# Minibinder edits against a Clostridium GNAT family N-acetyltransferase

Target sequence: MTTFYSLFLEFPELETERFILRQVNVKDINDLYELYSDASSLQYQQSEAMTNIDQAKKTVIAFLNGYASKKFIRWCIADKNSDKIVGVIALHSFDLINSKAEIGYMLNSNYLMHNIMTECAKVILNFAFNQAGFSKIEASIHPDNLRSINLVQKLGFKKELLLKNISFNFKTGIFEDRVIFGLYKAVPLGS

Starting binder: MDDFDFLFDDKYIDDMFSWIKDPELYKAQQHFIKNIDDVSDEDLDKFVKLIRKEQKENAKKEE

The two are predicted to dock like this:
Amino acid sequence: MTTFYSLFLEFPELETERFILRQVNVKDINDLYELYSDASSLQYQQSEAMTNIDQAKKTVIAFLNGYASKKFIRWCIADKNSDKIVGVIALHSFDLINSKAEIGYMLNSNYLMHNIMTECAKVILNFAFNQAGFSKIEASIHPDNLRSINLVQKLGFKKELLLKNISFNFKTGIFEDRVIFGLYKAVPLGS
Amino acid sequence: MDDFDFLFDDKYIDDMFSWIKDPELYKAQQHFIKNIDDVSDEDLDKFVKLIRKEQKENAKKEE
């Protein structure tokens, strides 16, 4: 299955050593609230932390409609043993003319010390290049978000652009810079 | 990570929801969003199942 549109016939559930990367369920609401209500996890995000559980109910609806409308694929990172959602990882901003997409992610701050996002991002990137048919994956990161910058650099991403005042921060009411990192599909040599 | 929460702005939500062709399902979704604080987890789960069914049916028709 190598075409973009085939990704939307059946949600592309994926697996890592420790996690199932799966579509959101209503049972995930409390875990999503924990993730999105933690202001420290949202330090470099442009929206306020959630203040009530009803906002997490809307997130379930949003994740489903985003997939159905082909705007994004958002995977919940579910622990294989407990089924607890410890984070979200996504492909979005699909550019079919240039065969590229953007990767985004968020991890519950209680789970930062376990290489979880590295493990999951490797599987998503392999899927993006080898099953979804993308040639390039980008990451758009706040310049001061050193944890995320270090993560994508460890995955082999290279800094490509600094975009000044490109992204509106709804918390502060100001435009922020974004650093754009890129990763290209490996081209086989000597085949 | 890109912040998708601002994507729930009314303008973006309308674009994201335009894939729903069944007018009763569209109305139900708008009602759930507007009244989300009154929606039980059980009712939301039933609605999610309907959305998934409609999405699969639409995806098959596009073949």

All structures and outcomes described here were predicted by computation, and none was verified by measurement.

## The N-terminal loop and the helix contacts

The first step made the binder edits F4D and D15W. F4 had rested against target R74, and D15, in helix 1, had formed a salt bridge with target K71. The binder bearing both was predicted to underperform the starting sequence, which remained the working design. D4 paired with R74, while W15 lay against K71. The new salt bridge may not have repaid the loss of the old one and of the phenyl ring.

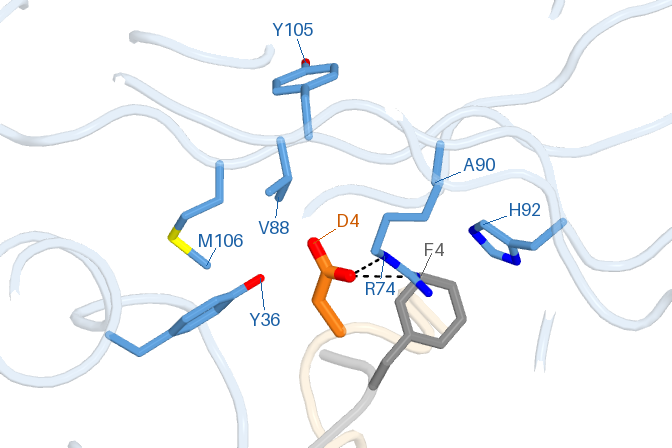
F4D near target Y36, R74 and H92, with the old side chain gray, the new one orange and target residues blue. These views use one predicted model apiece and draw its polar contacts as dashes; the text goes by what most predictions agree on, which may be fewer bonds.

Next came I33V in helix 2 and K60P in helix 3. I33 had packed against target I61, and K60 had grazed target L9. With these in place, predicted binding was far weaker, and both were dropped. V33 still met I61, but binder E62 and E63 lost target K70 and L9, respectively. Proline may have disturbed the end of the helix, although it was not tested alone.

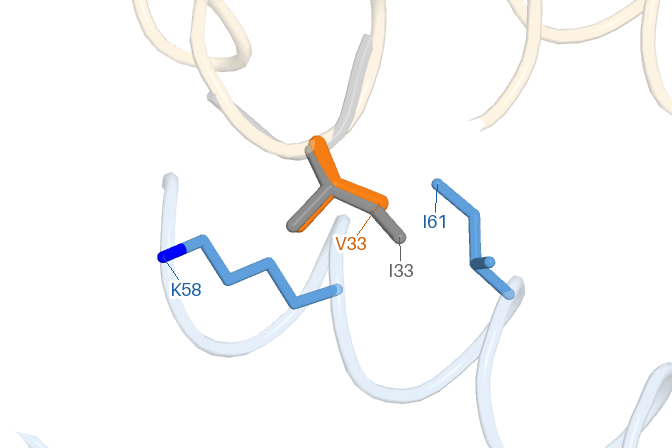
I33V beside target K58 and I61.

D3K and F8L changed the N-terminal loop. D3 had touched target Q46 and hydrogen-bonded through its backbone to target Q45, while F8 had leaned on target A62. The modelled effect was neutral, and the working design stayed. K3 only brushed target R74 and F170, and L8 met target K58, suggesting that the old contacts were minor or replaceable.

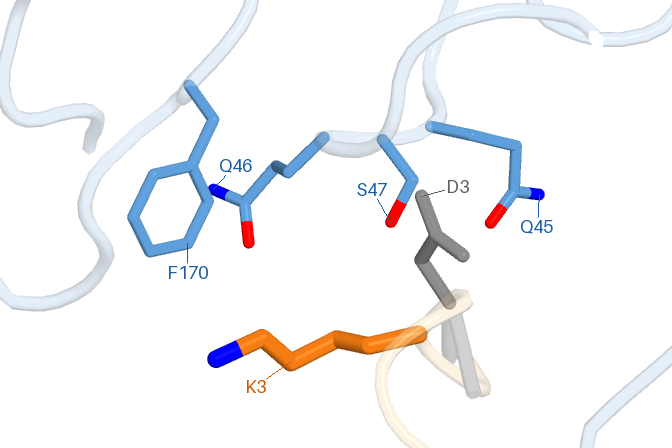
D3K with target Q45, Q46, S47 and F170.

M16F was paired with E63T. M16 had lain across target A62, N65 and G66, and E63 against target L9. Essentially no change in binding was predicted, and neither edit was kept. F16 held the same contacts and reached target K71 and F72, while T63 stayed on L9. The site apparently had room for a ring, but the wider contact brought no evident gain.

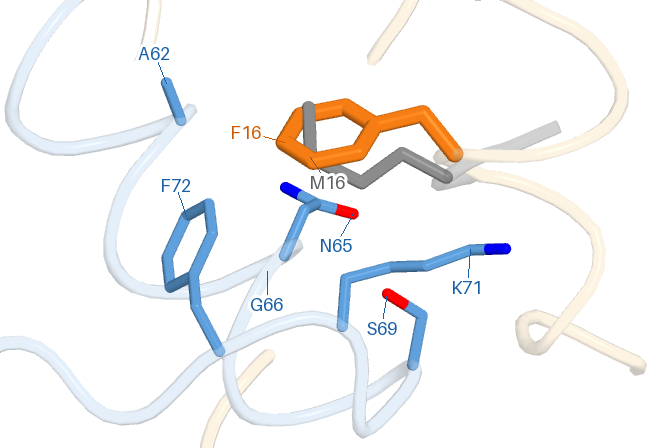
M16F among target A62, N65, G66, K71 and F72.

In helix 3, L44F came with E62Y. L44 had sat among target V26, K57 and I61, and E62 had formed a salt bridge with target K70. The pair was predicted to harm binding and was discarded. F44 additionally reached target I29 and V60, but Y62 found no stable partner, and hydrogen bonds from binder V39 to target K57 and binder R52 to target N25 disappeared. Crowding by F44, the lost salt bridge, or both could have been responsible.

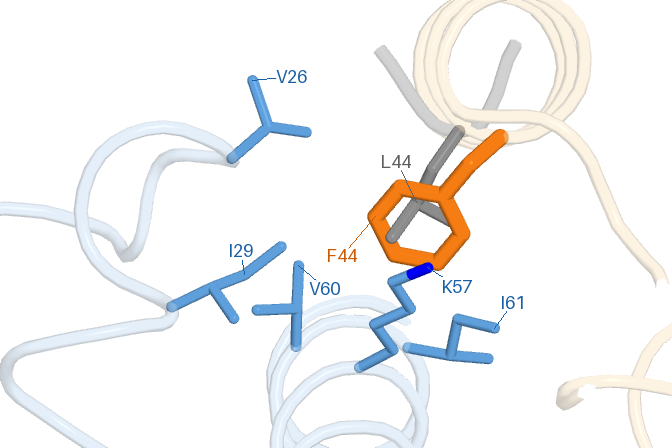
L44F among target V26, I29, K57, V60 and I61.

The following step combined D3N and K56H. D3 had contacted target Q45 and Q46, and K56 had paired with target E10. This binder was computed to perform like the working design and did not replace it. N3 skimmed target H92, while H56 hydrogen-bonded to E10 and the backbone of target L9. Those bonds plausibly stood in for the salt bridge.

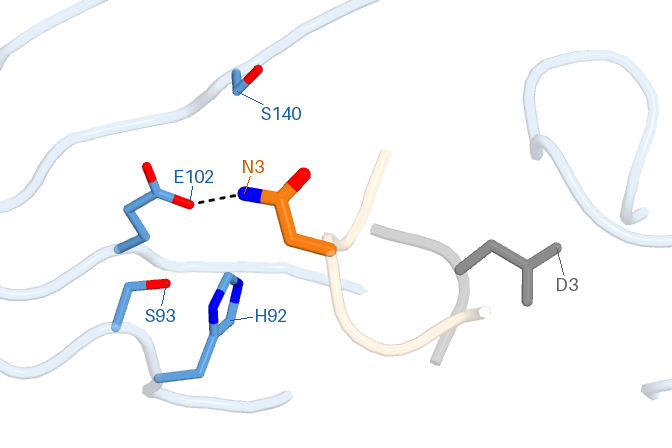
D3N near target H92, E102 and S140, with the old binder overlaid on the new pose.

D5Y and F6Y placed tyrosines where D5 had only grazed target S47 and F6 had lacked a lasting contact. With both in place, expected binding was about the same, and neither was retained. Y5 lay against target Q46, S47 and F170, and Y6 hydrogen-bonded to target R74, while binder M16 slipped from target N65. The contacts did not clearly explain the lack of gain.

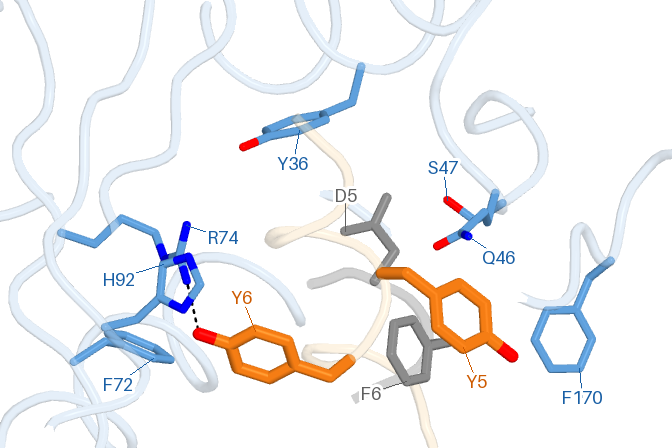
D5Y and F6Y with target Q46, S47, R74 and F170.

## Around target I61 and N65

M16E and I33Q put polar side chains where M16 had covered target A62, N65 and G66 and I33 had met target I61. The predicted effect was strongly unfavorable, and the edits were rejected. The binder shifted, leaving E16 in faint contact with target N65 and K71, and Q33 with target K58. Binder D15 also lost its salt bridge to K71. A likely contributor was the cost of burying a charge on a surface that had accepted methionine and phenylalanine.

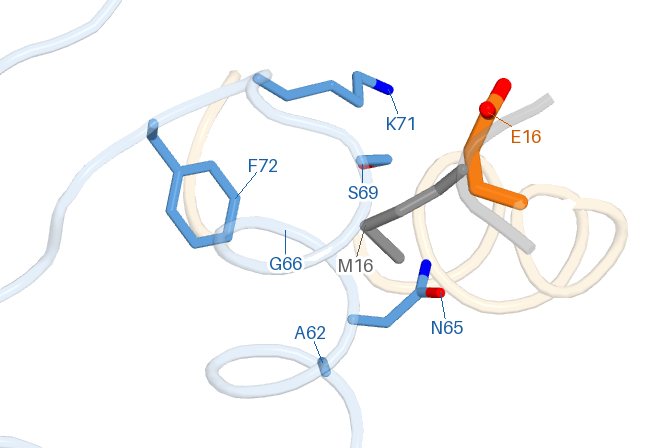
M16E near target A62, N65, G66 and K71.

W19N was tried with R52D. W19 had hydrogen-bonded to target N65 and rested on target A68 and S69, while R52 had hydrogen-bonded to target Q23, N25 and the V24 backbone. Computed binding showed a large decrease, so the working design stood. The variant could not be placed reliably on the target. Asparagine lacks the broad indole surface, and aspartate lacks arginine's reach and hydrogen-bond donors, so either edit might have removed an anchor.

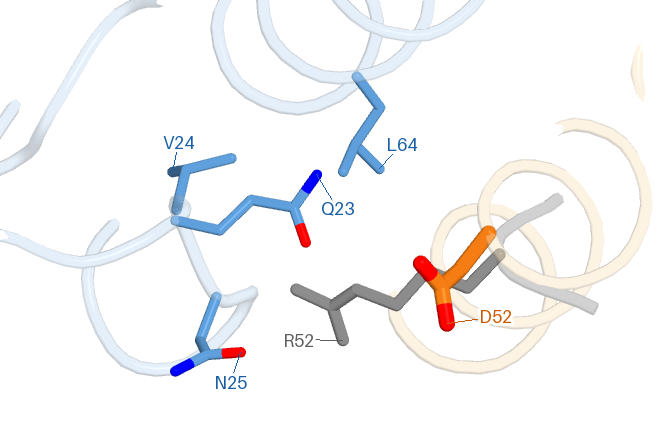
R52D by target Q23, V24, N25 and L64, with the variant superimposed on the earlier design's pose.

I20N and E62D followed. I20 had lightly touched target N65, and E62 had paired with target K70. For binding, the combination was predicted to be harmful, and it was set aside. D62 kept the salt bridge, whereas N20 made no consistent contact. Binder M16 lost target G66, and binder Q29 lost target I61. I20 may have helped position the neighboring helices, but the contacts left the cause uncertain.

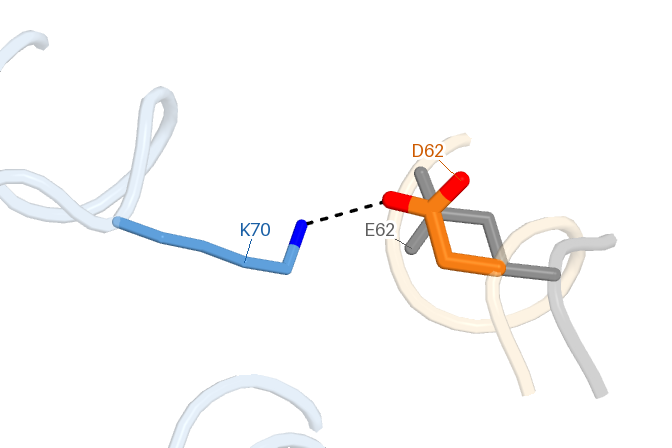
E62D beside target K70.

F8T and Q29T introduced threonines. F8 had touched target A62, and Q29 had packed against target I61 and hydrogen-bonded to target N65. The binder bearing them was predicted to match the working design, which was retained. Neither threonine engaged the target steadily, but binder F17 and F47 settled against I61, and the F17 backbone bonded to N65. These other residues seemed to compensate.

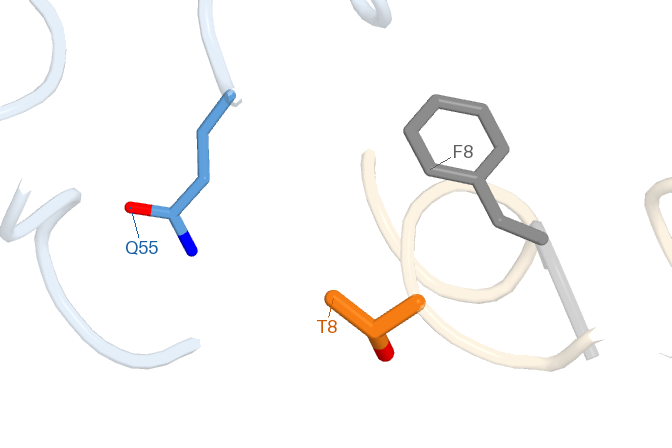
F8T near target Q55, with the old binder overlaid on the new pose.

Then came W19L and I33D. W19 had engaged target N65, A68 and S69, and I33 had touched target I61. With these in place, modelled binding was much weaker, and neither went forward. No dependable bound arrangement emerged. Leucine, like asparagine, could not reproduce tryptophan's flat, hydrogen-bonding ring, which may have mattered, although an acid near I61 could also have contributed.

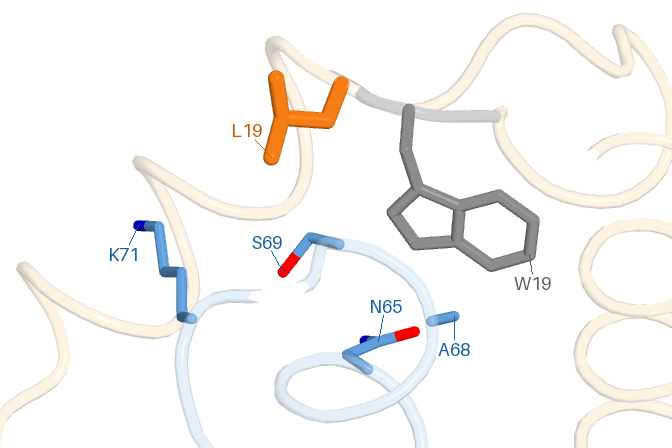
W19L with target N65, A68, S69 and K71.

## The chain ends and helix 3

D5Q and E62Q replaced acids with amides. D5 had brushed target S47, and E62 had formed its salt bridge with target K70. The expected effect was neutral, and the pair was not adopted. Q5 skimmed target Q46 and F170, and Q62 hydrogen-bonded to K70. A neutral polar partner therefore appeared sufficient for that lysine.

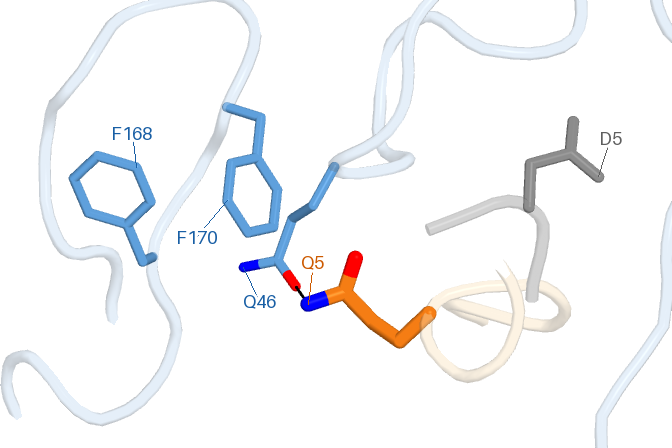
D5Q near target Q46, F168 and F170, with the old binder overlaid on the new pose.

F6W was combined with D41Y. F6 had lacked a stable partner, and D41, in helix 3, had touched target V26. Predicted binding increased, and this variant became the working design. W6 rested on target F72, and Y41 spread across target V26, I29 and K57. The backbone of binder I36 also gained a hydrogen bond to K57. The larger aromatics probably covered nonpolar surface better, though their contributions could not be separated.

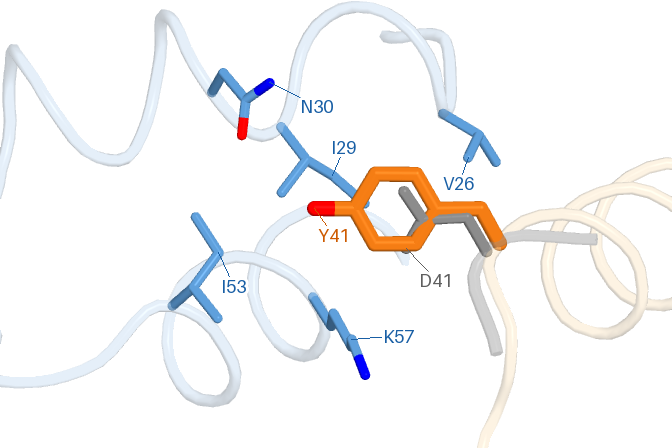
D41Y among target V26, I29, I53 and K57.

I33N and E63Q were made on that background, where I33 had met target I61 and E63 had met target L9. The edits were computed to benefit binding, and both were carried forward. N33 merely grazed target K58, Q63 stayed on L9, and binder Y12 gained contact with target K71. These contacts did not readily explain the improvement, but they suggested that nonpolar packing from position 33 was dispensable here.

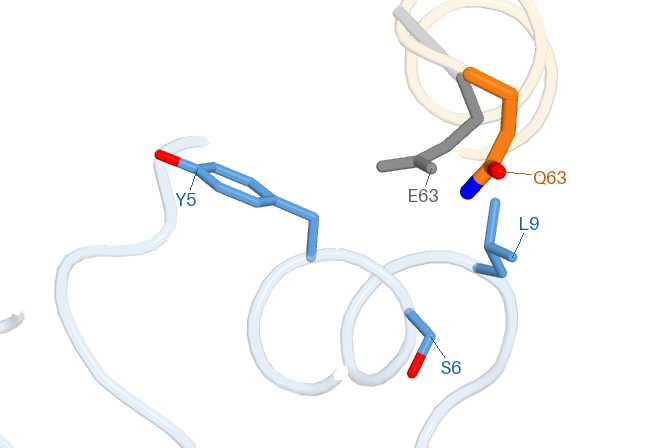
E63Q beside target Y5, S6 and L9.

The next edits were D5S and R52Y. By now D5 lay against target Q45 and Q46 and hydrogen-bonded to target Q46 and S47. R52 had bonded to target Q23, V24 and N25 and leaned on target L64. The binder bearing both edits was predicted to fall far short of the working design and was dropped. S5 kept only a faint touch on S47, and Y52 retained Q23, V24 and L64 but lost N25. Nearby loop contacts also rearranged. Lost hydrogen bonds at either site may have driven the decline.

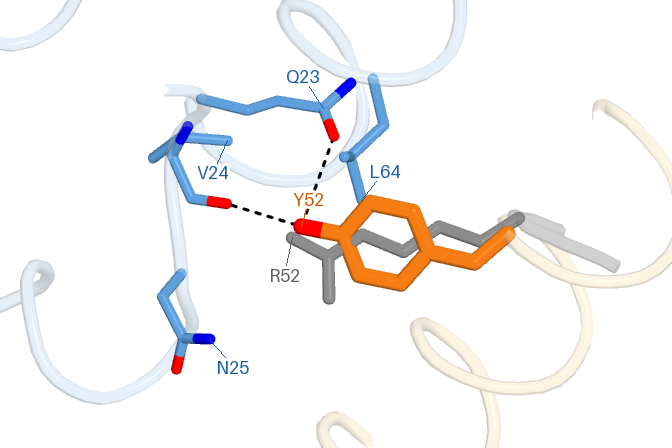
R52Y with target Q23, V24, N25 and L64.

F17L in helix 1 came with K46E in helix 3. F17 had rested on target N65, and K46 had made no persistent contact. With both in place, predicted binding was stronger, and they entered the working design. L17 stayed on N65, and E46 still had no stable target partner. Binder F47 gained target I61, binder R52 left target L64, and binder D37 no longer sat close to target D54. Reduced repulsion between those acids may have helped, but any such effect was indirect.

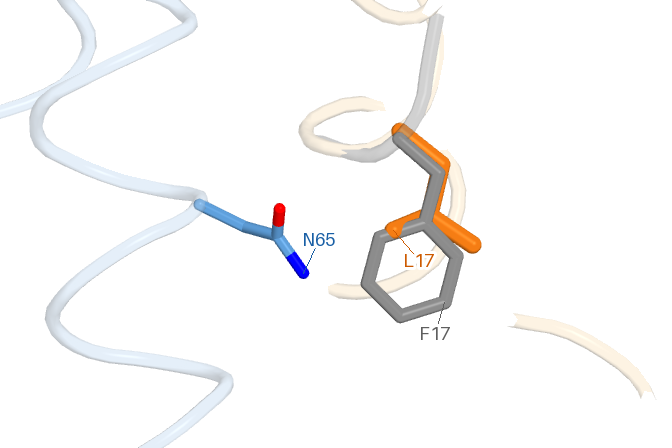
F17L beside target N65.

## The whole interface

The best design carried F6W, F17L, I33N, D41Y, K46E and E63Q. It was predicted to bind far better than the starting binder, with a confidently modelled interface.

Final sequence: MDDFDWLFDDKYIDDMLSWIKDPELYKAQQHFNKNIDDVSYEDLDEFVKLIRKEQKENAKKEQ

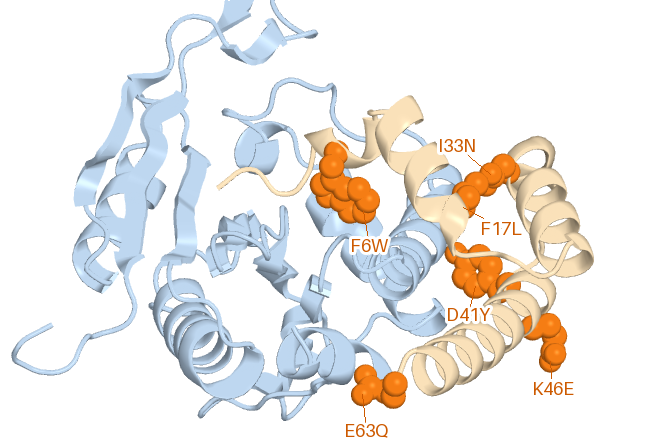
The final complex, with the target pale blue, the binder pale orange and side chains that differ from the start as orange spheres.

The predictions favored nonpolar cover over target V26, I29, I61 and L64 and along target K57, supplied by binder F32, I36, Y41, L44, F47 and V48. Around target N65, they favored methionine or phenylalanine at binder position 16 and tryptophan at 19. In the binder's loop, W6 reached target F63 and F72, and F4 settled among target Y36, L42 and M106.

The favored polar contacts were binder R52 with target V24 and N25, and binder D5 with target Q46 and S47. Binder D2 and D3 supplied acids for target R178 and R74. Binder positions 56 and 62 accepted either a salt bridge or a hydrogen bond, while 8 and 29 tolerated threonine.

Because edits came in pairs, individual blame remained an inference. The predictions weighed most heavily against variants that replaced binder W19 or R52, put a charge at 16 or put proline at 60. They also disfavored, less severely, F4D with D15W, L44F with E62Y, and I20N with E62D.